# Fitting a helical minibinder to a PqqD family protein

How does a bundle of helices grip a surface made largely of loops? This site on a PqqD family protein mixes nonpolar side chains, acidic groups and exposed backbone. A binder must cover the first without stranding the others, since burying a polar group without a partner costs energy.

Target: MNLEELAGSFPVRLPVWWGRRGAPGPHPELEGVTGRFVVIRHPKKFKRFEGVLAKIMRAPKELRRPLDDMNSLLWELCDGSRTFEEICALLDSTFHERIAPVKDRTAAAITRLNQLGLIGLSHKQFDGEWESGPGIDPSGELEAPDEKLNLDWD

Starting minibinder, 93 residues: SELKEEFIEKVEKYIEALEGMGFDDEALEKFKALAKFAKENMEDTEEVISLLKEVKSASKKVSDENIKRIALTGYYQAVKIFKRYLKEKEEKQ

Backbone model:
């Protein structure tokens, strides 16, 4: 994505499993923004033999993607309520020279997260509230349909 | 009821999200049909189930993986609320 596509858009976290860990780092005082490190959790399907070993060793049932401090704050800011420009201003005021030039660096980060299927662009302000929020166990967070509804889930 | 309103609000939130992403496809049309029907006829649970199946089918066909994720999530969250609605309805019988 280029700066023209991002201008005035509202970057928004897509409905994926994610959580926080560690102590807070620098961050603006905003609702839902903690400055903690973000880990994005993808469901991982274990094969039968892998499942037996995972049970014995308590191996994770998911693929985890830790984000660094700047991308973690970016992730928290991308709830769909803020324009790209507002996000850049908040990142710049938090990280200063570390994220310079802020528009190019933020655009690159959003482009990478978009390519991974983790962030989308809305042309409207969007309440990005998803049931897959921070701290939610990713197994079964999107419920399978009730069997008496006779609906499939793949 | 509260669950009817919650269901409609959730479906409409995903219509808004899909429109905000510039999406204009069969899946969006199915979400709109579902919301419209539910506003007037949610007691016809067999037809709501039929419309939910249409939403799922159309959402699975979406080629853009980001849009497909949004659409399928909307489907699952709508089904979650509808499941609670059915349970409440059964308990009042």
């Amino acid at each position: 994505m280029n700066l023209e596509e991002l201008a005035g858009s509202f970057p928004v976290r897509l409905p994926v499993w994610w959580g926080r860990r560690g102590a807070p780092g620098p961050h603006p005082e905003l609702e839902g923004v903690t400055g903690r490190f973000v880990v994005i959790r993808h469901p991982k399907k274990f094969k039968r033999f892998e499942g037996v070993l995972a049970k014995i060793m308590r191996a994770p049932k998911e693929l985890r993607r830790p984000l660094d401090d700047m991308n973690s704050l970016l992730w928290e800011l991308c709830d769909g309520s803020r324009t790209f420009e507002e996000i850049c201003a908040l990142l710049d005021s938090t990280f200063h020279e570390r994220i310079a030039p802020v528009k190019d660096r933020t655009a690159a980060a959003i482009t990478r997260l978009n390519q991974l299927g983790l962030i989308g662009l809305s042309h409207k302000q969007f309440d990005g509230e998803w049931e897959s929020g921070p701290g939610i166990d990713p197994s079964g967070e999107l419920e399978a349909p009730d069997e008496k509804l006779n609906l499939d889930w793949d | 009821s509260e669950l009817k309103e919650e269901f409609i609000e959730k479906v409409e939130k995903y219509i808004e999200a899909l429109e905000g992403m510039g999406f204009d496809d069969e899946a969006l049309e199915k979400f709109k049909a579902l919301a419209k029907f539910a506003k007037e006829n949610m007691e016809d649970t067999e037809e709501v189930i039929s419309l939910l199946k249409e939403v799922k089918s159309a959402s699975k066909k979406v080629s853009d993986e980001n849009i497909k994720r949004i659409a399928l999530t909307g489907y699952y969250q709508a089904v979650k609320i509808f499941k609670r609605y059915l349970k409440e309805k059964e308990e009042k019988q």

All structures and binding effects here are computed, not measured. Each round makes substitutions in the best binder so far, called the reference. At the start, binder helix 1 meets the target from His123 to Trp130, helix 3 meets its C-terminal tail, and helix 4 lies over target Leu14 and Pro15.

## Round 1

What is the expected affinity change for Met21→Ser/Gln77→Arg? A large decrease. In the reference, Met21 of helix 1 grazes the target strand around Gly120, and Gln77 of helix 4 rests against target Glu131. Arginine might seem suited to that acid, but the variant has no reliable placement, leaving the cause open.

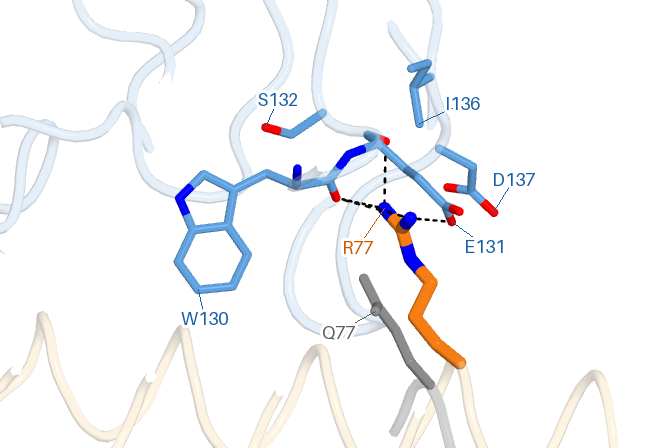
Gln77→Arg near target Trp130 and Glu131, with the old side chain gray, the new one orange and target residues blue. Here and below, any dashes link polar atoms that lie close in one sampled model; the text follows the consensus of the predictions, so the two can differ.

## Round 2

Following Gly20→Asn/Asn66→Ser, how does predicted binding compare? It is better, and this becomes the reference. The binder shifts, and Asn20 keeps its backbone hydrogen bond to target His123 while adding contact with Phe126. On helix 4, Ser66 trades packing on target Leu14 for hydrogen bonds to Asn114 and the Ile119 backbone. Either substitution could contribute.

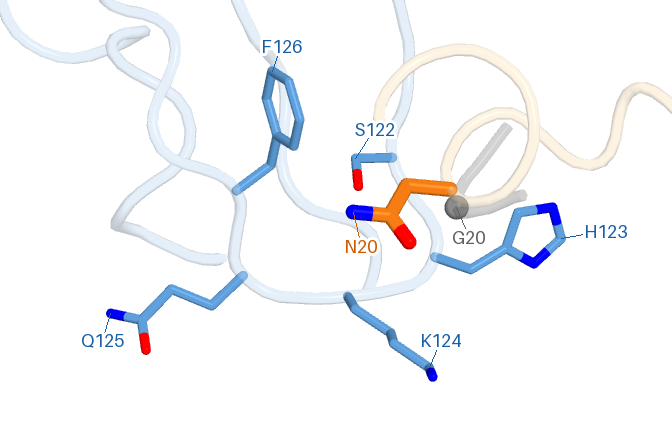
Gly20→Asn beside target His123 and Phe126.

## Round 3

Does Val11→Ala/Tyr75→Phe make a better binder? The prediction is yes, and both are carried forward. Neither position, on helices 1 and 4, steadily touches the target before or after. Binder Glu65 gains a salt bridge to target Lys45, but any benefit from the substitutions is presumably indirect.

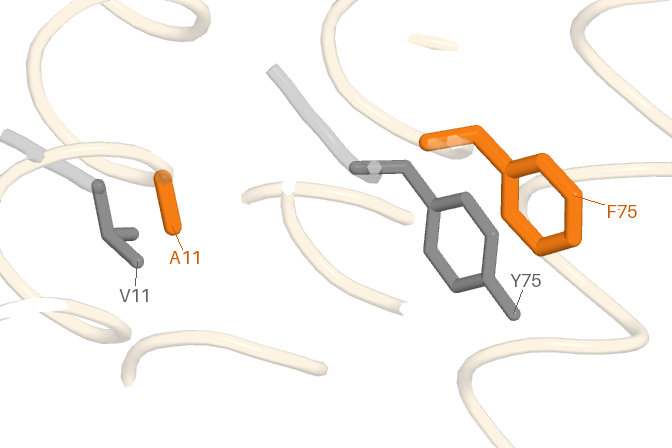
Val11→Ala and Tyr75→Phe, with no target residue close enough to draw.

## Round 4

What affinity change is expected for Glu16→Asp/Glu19→Lys/Glu65→Tyr? A steep drop. Glu16 lay against target Phe126, Glu19 had no regular partner, and Glu65 paired with target Lys45. Tyrosine cannot form that salt bridge, but with no trustworthy model of the complex, we cannot assign blame.

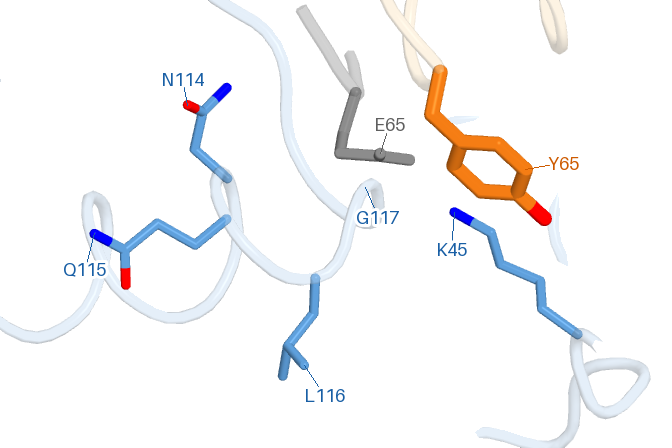
Glu65→Tyr near target Lys45 and Gln115.

## Round 5

How does Lys10→Arg/Ala17→Glu/Tyr76→Asn compare with the reference? It is predicted to bind far worse. The binder shifts, Arg10 pairs with target Glu129 instead of Glu131, and Asn76 gives up tyrosine's contact with target Trp153. Glu17 puts a charge against target Phe126, which may help explain why binder Lys13 and Glu16 leave that ring.

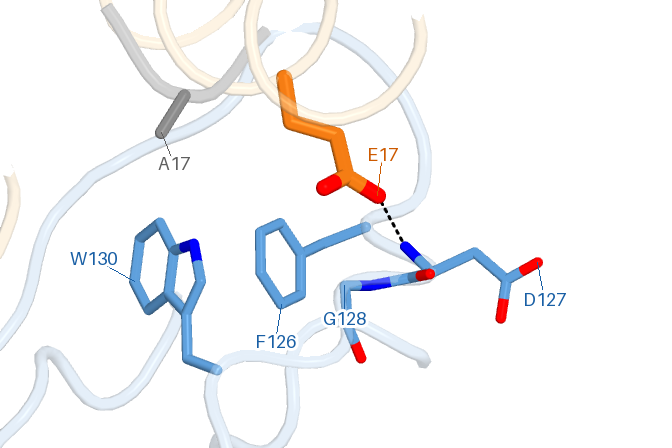
Ala17→Glu beside target Phe126 and Trp130.

## Round 6

Does Glu16→Asp/Ser66→Gly/Gln77→Ser improve predicted binding? No, it is about the same, so the reference stays. Gly66 loses serine's hydrogen bonds, while Asp16 adds a salt bridge to target Lys124 and Ser77 bonds to target Glu131. Gains may offset losses; either way, Ser66 appears replaceable in this company.

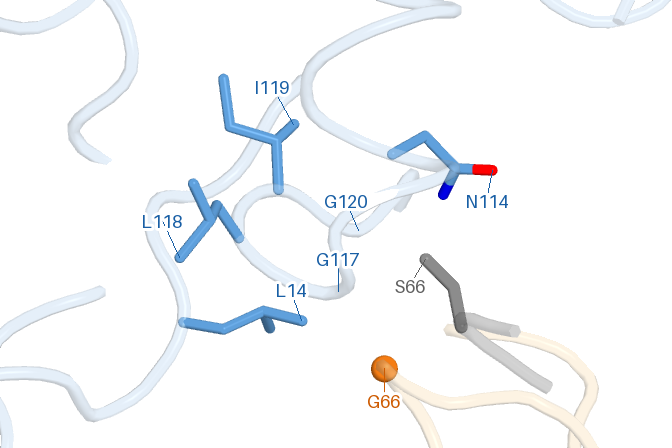
Ser66→Gly near target Asn114 and Ile119.

## Round 7

What should Glu16→Arg/Glu19→Phe/Phe23→Leu do to affinity? The model gives a large decrease and no dependable arrangement. Only Glu16 touched the target steadily, at Phe126. Phe23 sits in the loop after helix 1 and might support the binder's fold, but the contacts do not explain the result.

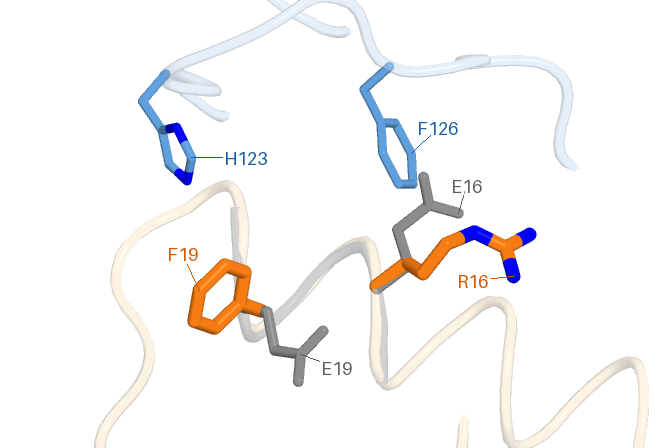
Glu16→Arg and Glu19→Phe near target His123 and Phe126, overlaid on the earlier pose.

## Round 8

After Lys13→Tyr/Asn20→Glu/Glu65→Trp, how does modelled binding compare? It is worse. In a shifted complex, Glu20 bonds to target Ser122 and His123, and Trp65 swaps the Lys45 salt bridge for packing around target His42. Tyr13 keeps lysine's bonds to the target backbone but loses the Asp127 salt bridge and Trp130 contact. The new packing apparently cannot compensate.

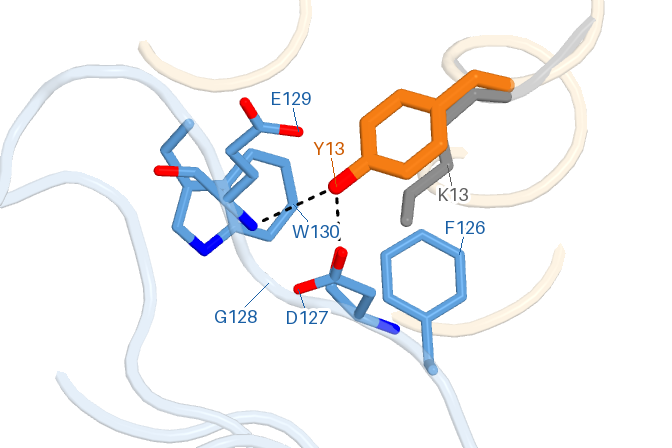
Lys13→Tyr beside target Phe126, Asp127 and Trp130, with the old binder overlaid on the new pose.

## Round 9

Does Lys10→Tyr/Lys13→Asn/Tyr14→Arg make a better binder? No, a much worse one by prediction, with no credible docking. Helix 1 loses the lysines that paired with target Glu131 and Asp127, along with the ring that met Trp130. Removing charge pairing and aromatic packing together plausibly unseats it.

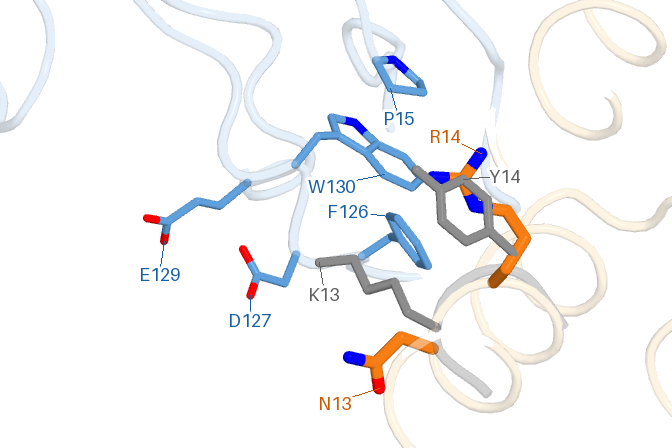
Lys13→Asn and Tyr14→Arg near target Asp127 and Trp130, overlaid on the earlier pose.

## Round 10

What is the expected affinity change for Lys13→Tyr/Ser66→Ala/Arg69→Leu? A large fall. Arg69 of helix 4 lay along target Leu14, Val16 and Trp153 and bonded to the Gly117 backbone. Leucine, shorter and without a side-chain donor, reaches only Pro15 as the binder shifts. Tyr13 and Ala66 also surrender polar contacts, so the cost may be shared.

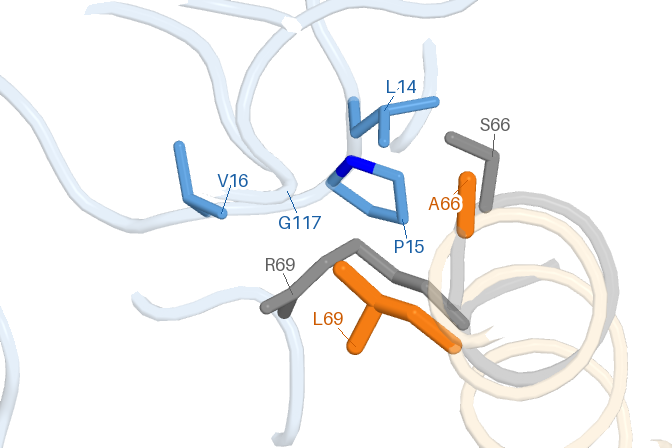
Arg69→Leu and Ser66→Ala near target Leu14, Pro15 and Gly117, with the old binder overlaid on the new pose.

## Round 11

How does Lys10→Glu/Glu16→Leu/Arg69→Leu compare? Predicted binding is far worse, and the placement is uncertain. Leu16 could suit target Phe126, but Glu10 would face target Glu131 with a like charge, and arginine's bond to target Gly117 is again removed.

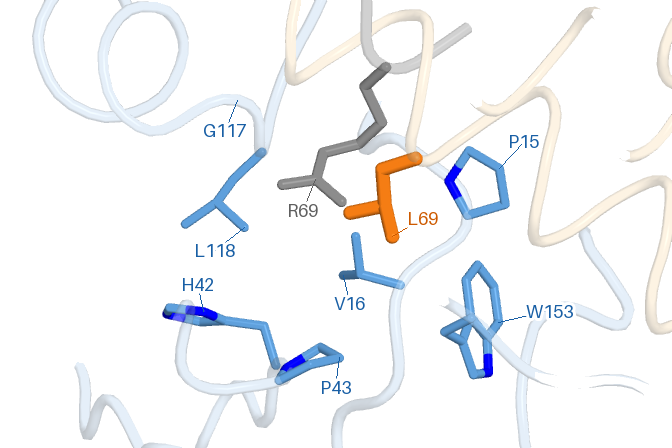
Arg69→Leu near target Pro15, Val16 and Gly117.

## Round 12

Does Leu72→Lys/Tyr76→Gln/Lys80→Ser improve the binder? By prediction it does, giving a new reference. On helix 4, Lys72 takes up contact with target Trp153 as Gln76 moves to target Pro134; position 80 still has no steady partner. Helix 3 gains too, with Leu52 meeting target Leu151, and Ser59 and Lys60 meeting Trp153. A better-seated tail may outweigh the loss of binder Glu65's salt bridge.

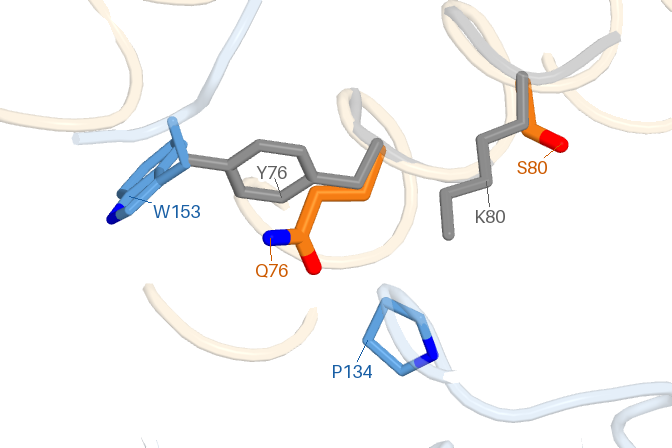
Tyr76→Gln and Lys80→Ser with target Pro134 and Trp153, the old binder overlaid on the new pose.

## Round 13

What affinity change is expected for Lys10→Leu/Tyr14→Ala? A sharp decrease, with no convincing complex. Leucine cannot pair with target Glu131, and alanine offers Trp130 a methyl in place of a ring. This time Lys13 is kept, which suggests it cannot hold helix 1 alone.

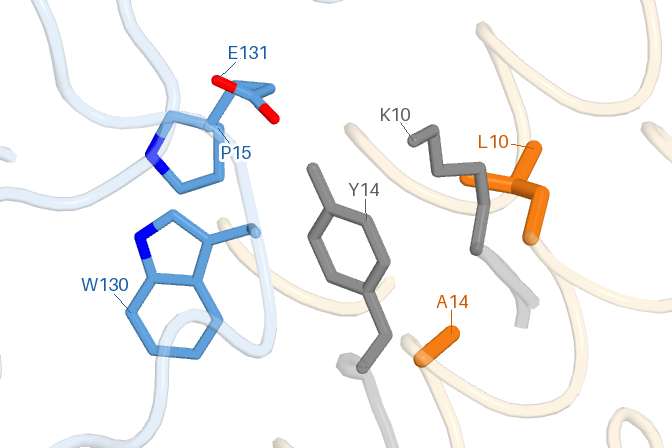
Tyr14→Ala and Lys10→Leu near target Trp130 and Glu131.

## Round 14

Following Glu16→Val/Ile70→Val/Ala71→Leu, how does predicted binding compare? It is worse. On helix 4, Val70 contacts target Trp130 where isoleucine met Leu14, and Leu71 just brushes Trp153. Binder Val16 and Lys13 lose target Phe126, and Lys13 also releases Asp127, suggesting a looser hold on that loop.

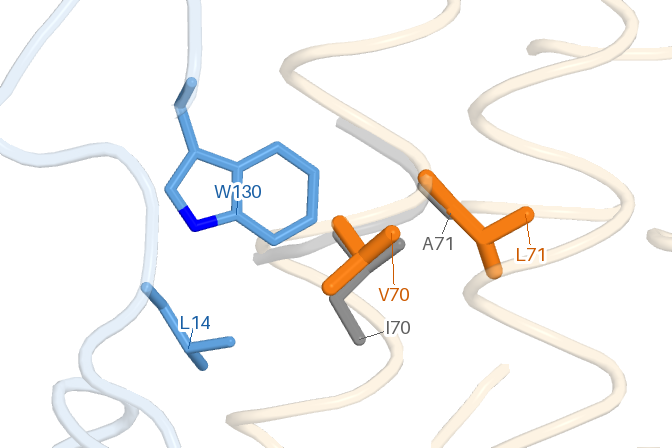
Ile70→Val and Ala71→Leu with target Leu14 and Trp130.

## Round 15

Does Glu16→Val/Lys68→Leu/Ala71→Leu make a better binder? The model says yes, and it becomes the reference. Val16 now gives target Phe126 a nonpolar neighbor, while Leu68 and Leu71 of helix 4 only skim target Trp153. Two substitutions repeat round 14, so the difference lies in keeping Ile70, adding Leu68, or both.

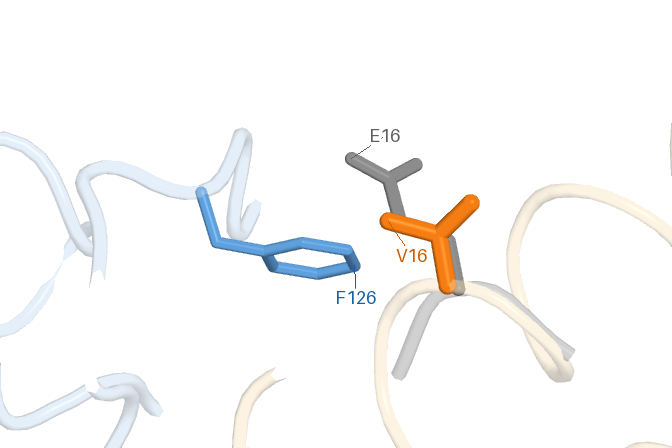
Glu16→Val beside target Phe126.

## Round 16

What should Tyr14→Met/Thr73→Pro do to affinity? A large decrease is computed. Met14 fails to hold target Trp130, and binder Lys13 loses target Phe126 and Asp127. Pro73 keeps threonine's contact with target Pro15, but proline lacks a backbone NH and may distort helix 4.

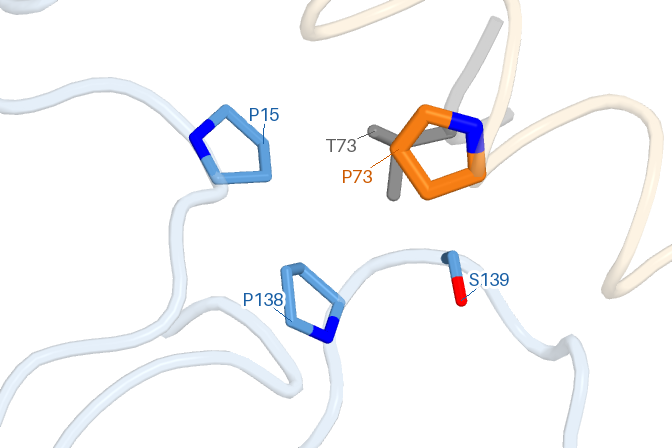
Thr73→Pro near target Pro15 and Pro138.

## Round 17

After Asn20→Tyr/Phe75→Met, how does the binder compare? It is predicted to bind worse. Tyr20 retains the backbone bond to target His123 but trades Ser122 for Lys124 and Phe126. Phe75 had come to span target Leu151 and Trp153; methionine reaches only Trp153, perhaps supporting the tail less well.

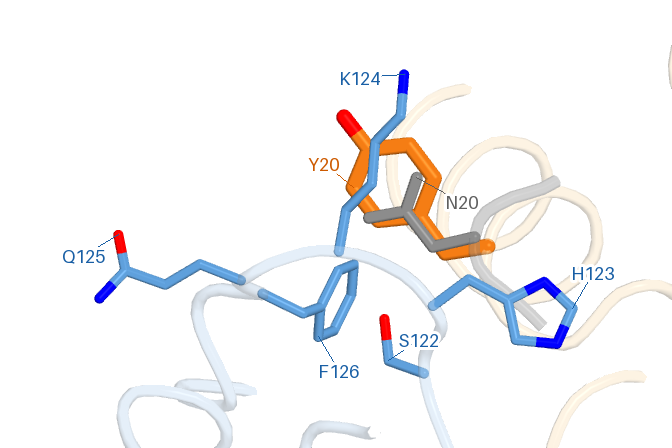
Asn20→Tyr near target Ser122, His123 and Phe126.

## Round 18

Does Arg69→Ile/Ile70→His/Leu71→Phe make a better binder? No, predicted binding is far weaker, and no reliable pose emerges. Isoleucine cannot reproduce arginine's bond to target Gly117, histidine brings polarity toward target Leu14, and phenylalanine adds bulk near target Trp153. Any of these might matter.

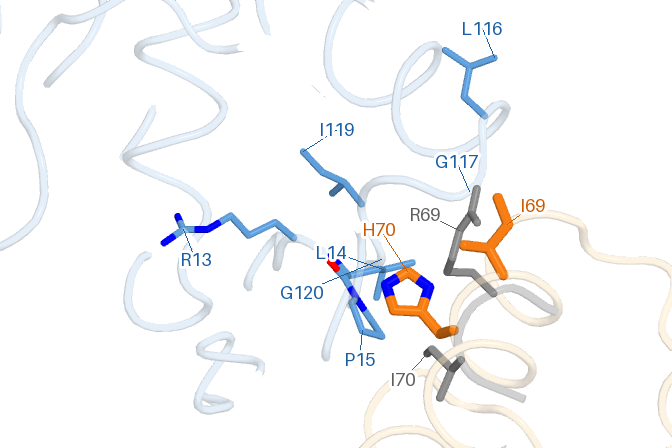
Arg69→Ile and Ile70→His near target Leu14 and Gly117, overlaid on the earlier pose.

## What does this target want?

The best design comes from round 15 and carries the substitutions of rounds 2, 3, 12 and 15. It has a confidently modelled interface and is predicted to bind far better than the start.

Final sequence: SELKEEFIEKAEKYIVALENMGFDDEALEKFKALAKFAKENMEDTEEVISLLKEVKSASKKVSDESILRILKTGFQQAVSIFKRYLKEKEEKQ

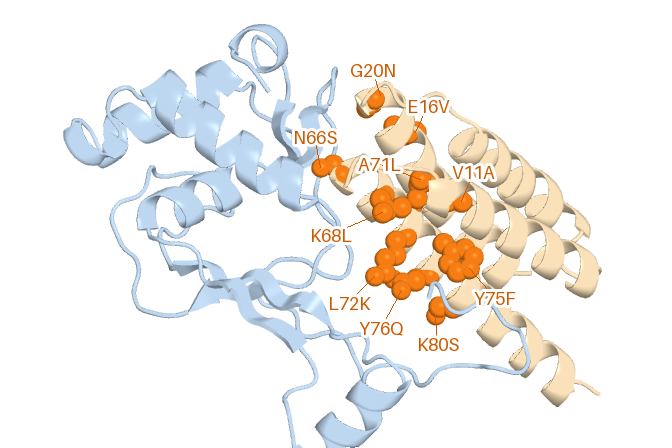
The final complex, with the target pale blue, the binder pale orange and the changed side chains as orange spheres.

Since substitutions always came in groups, preferences at single positions remain inferences. On helix 1, the predictions favor lysines at 10 and 13 for target Glu131 and Asp127, an aromatic ring at 14 for Trp130, and small nonpolar Ala17 beside Phe126. Position 16 accepts valine or an acid, and Asn20 suits the stretch around target His123.

On helix 4, they favor Arg69, which combines a long packing surface with a donor for the target's Gly117 backbone, and Ile70 against target Leu14. Ser66 supplies hydrogen bonds, though these seem negotiable. Target Leu151 and Trp153 are best served by nonpolar surface, from binder Leu52, Phe75 and the hydrocarbon stems of Lys56 and Lys72.

The predictions argue against stripping helix 1 of its lysines or Tyr14, shortening Arg69 to a nonpolar residue, placing an acid at 10 or 17, or putting proline within helix 4. Extra bulk guarantees nothing: every variant with a new aromatic ring at 13, 20 or 65 is predicted to bind worse.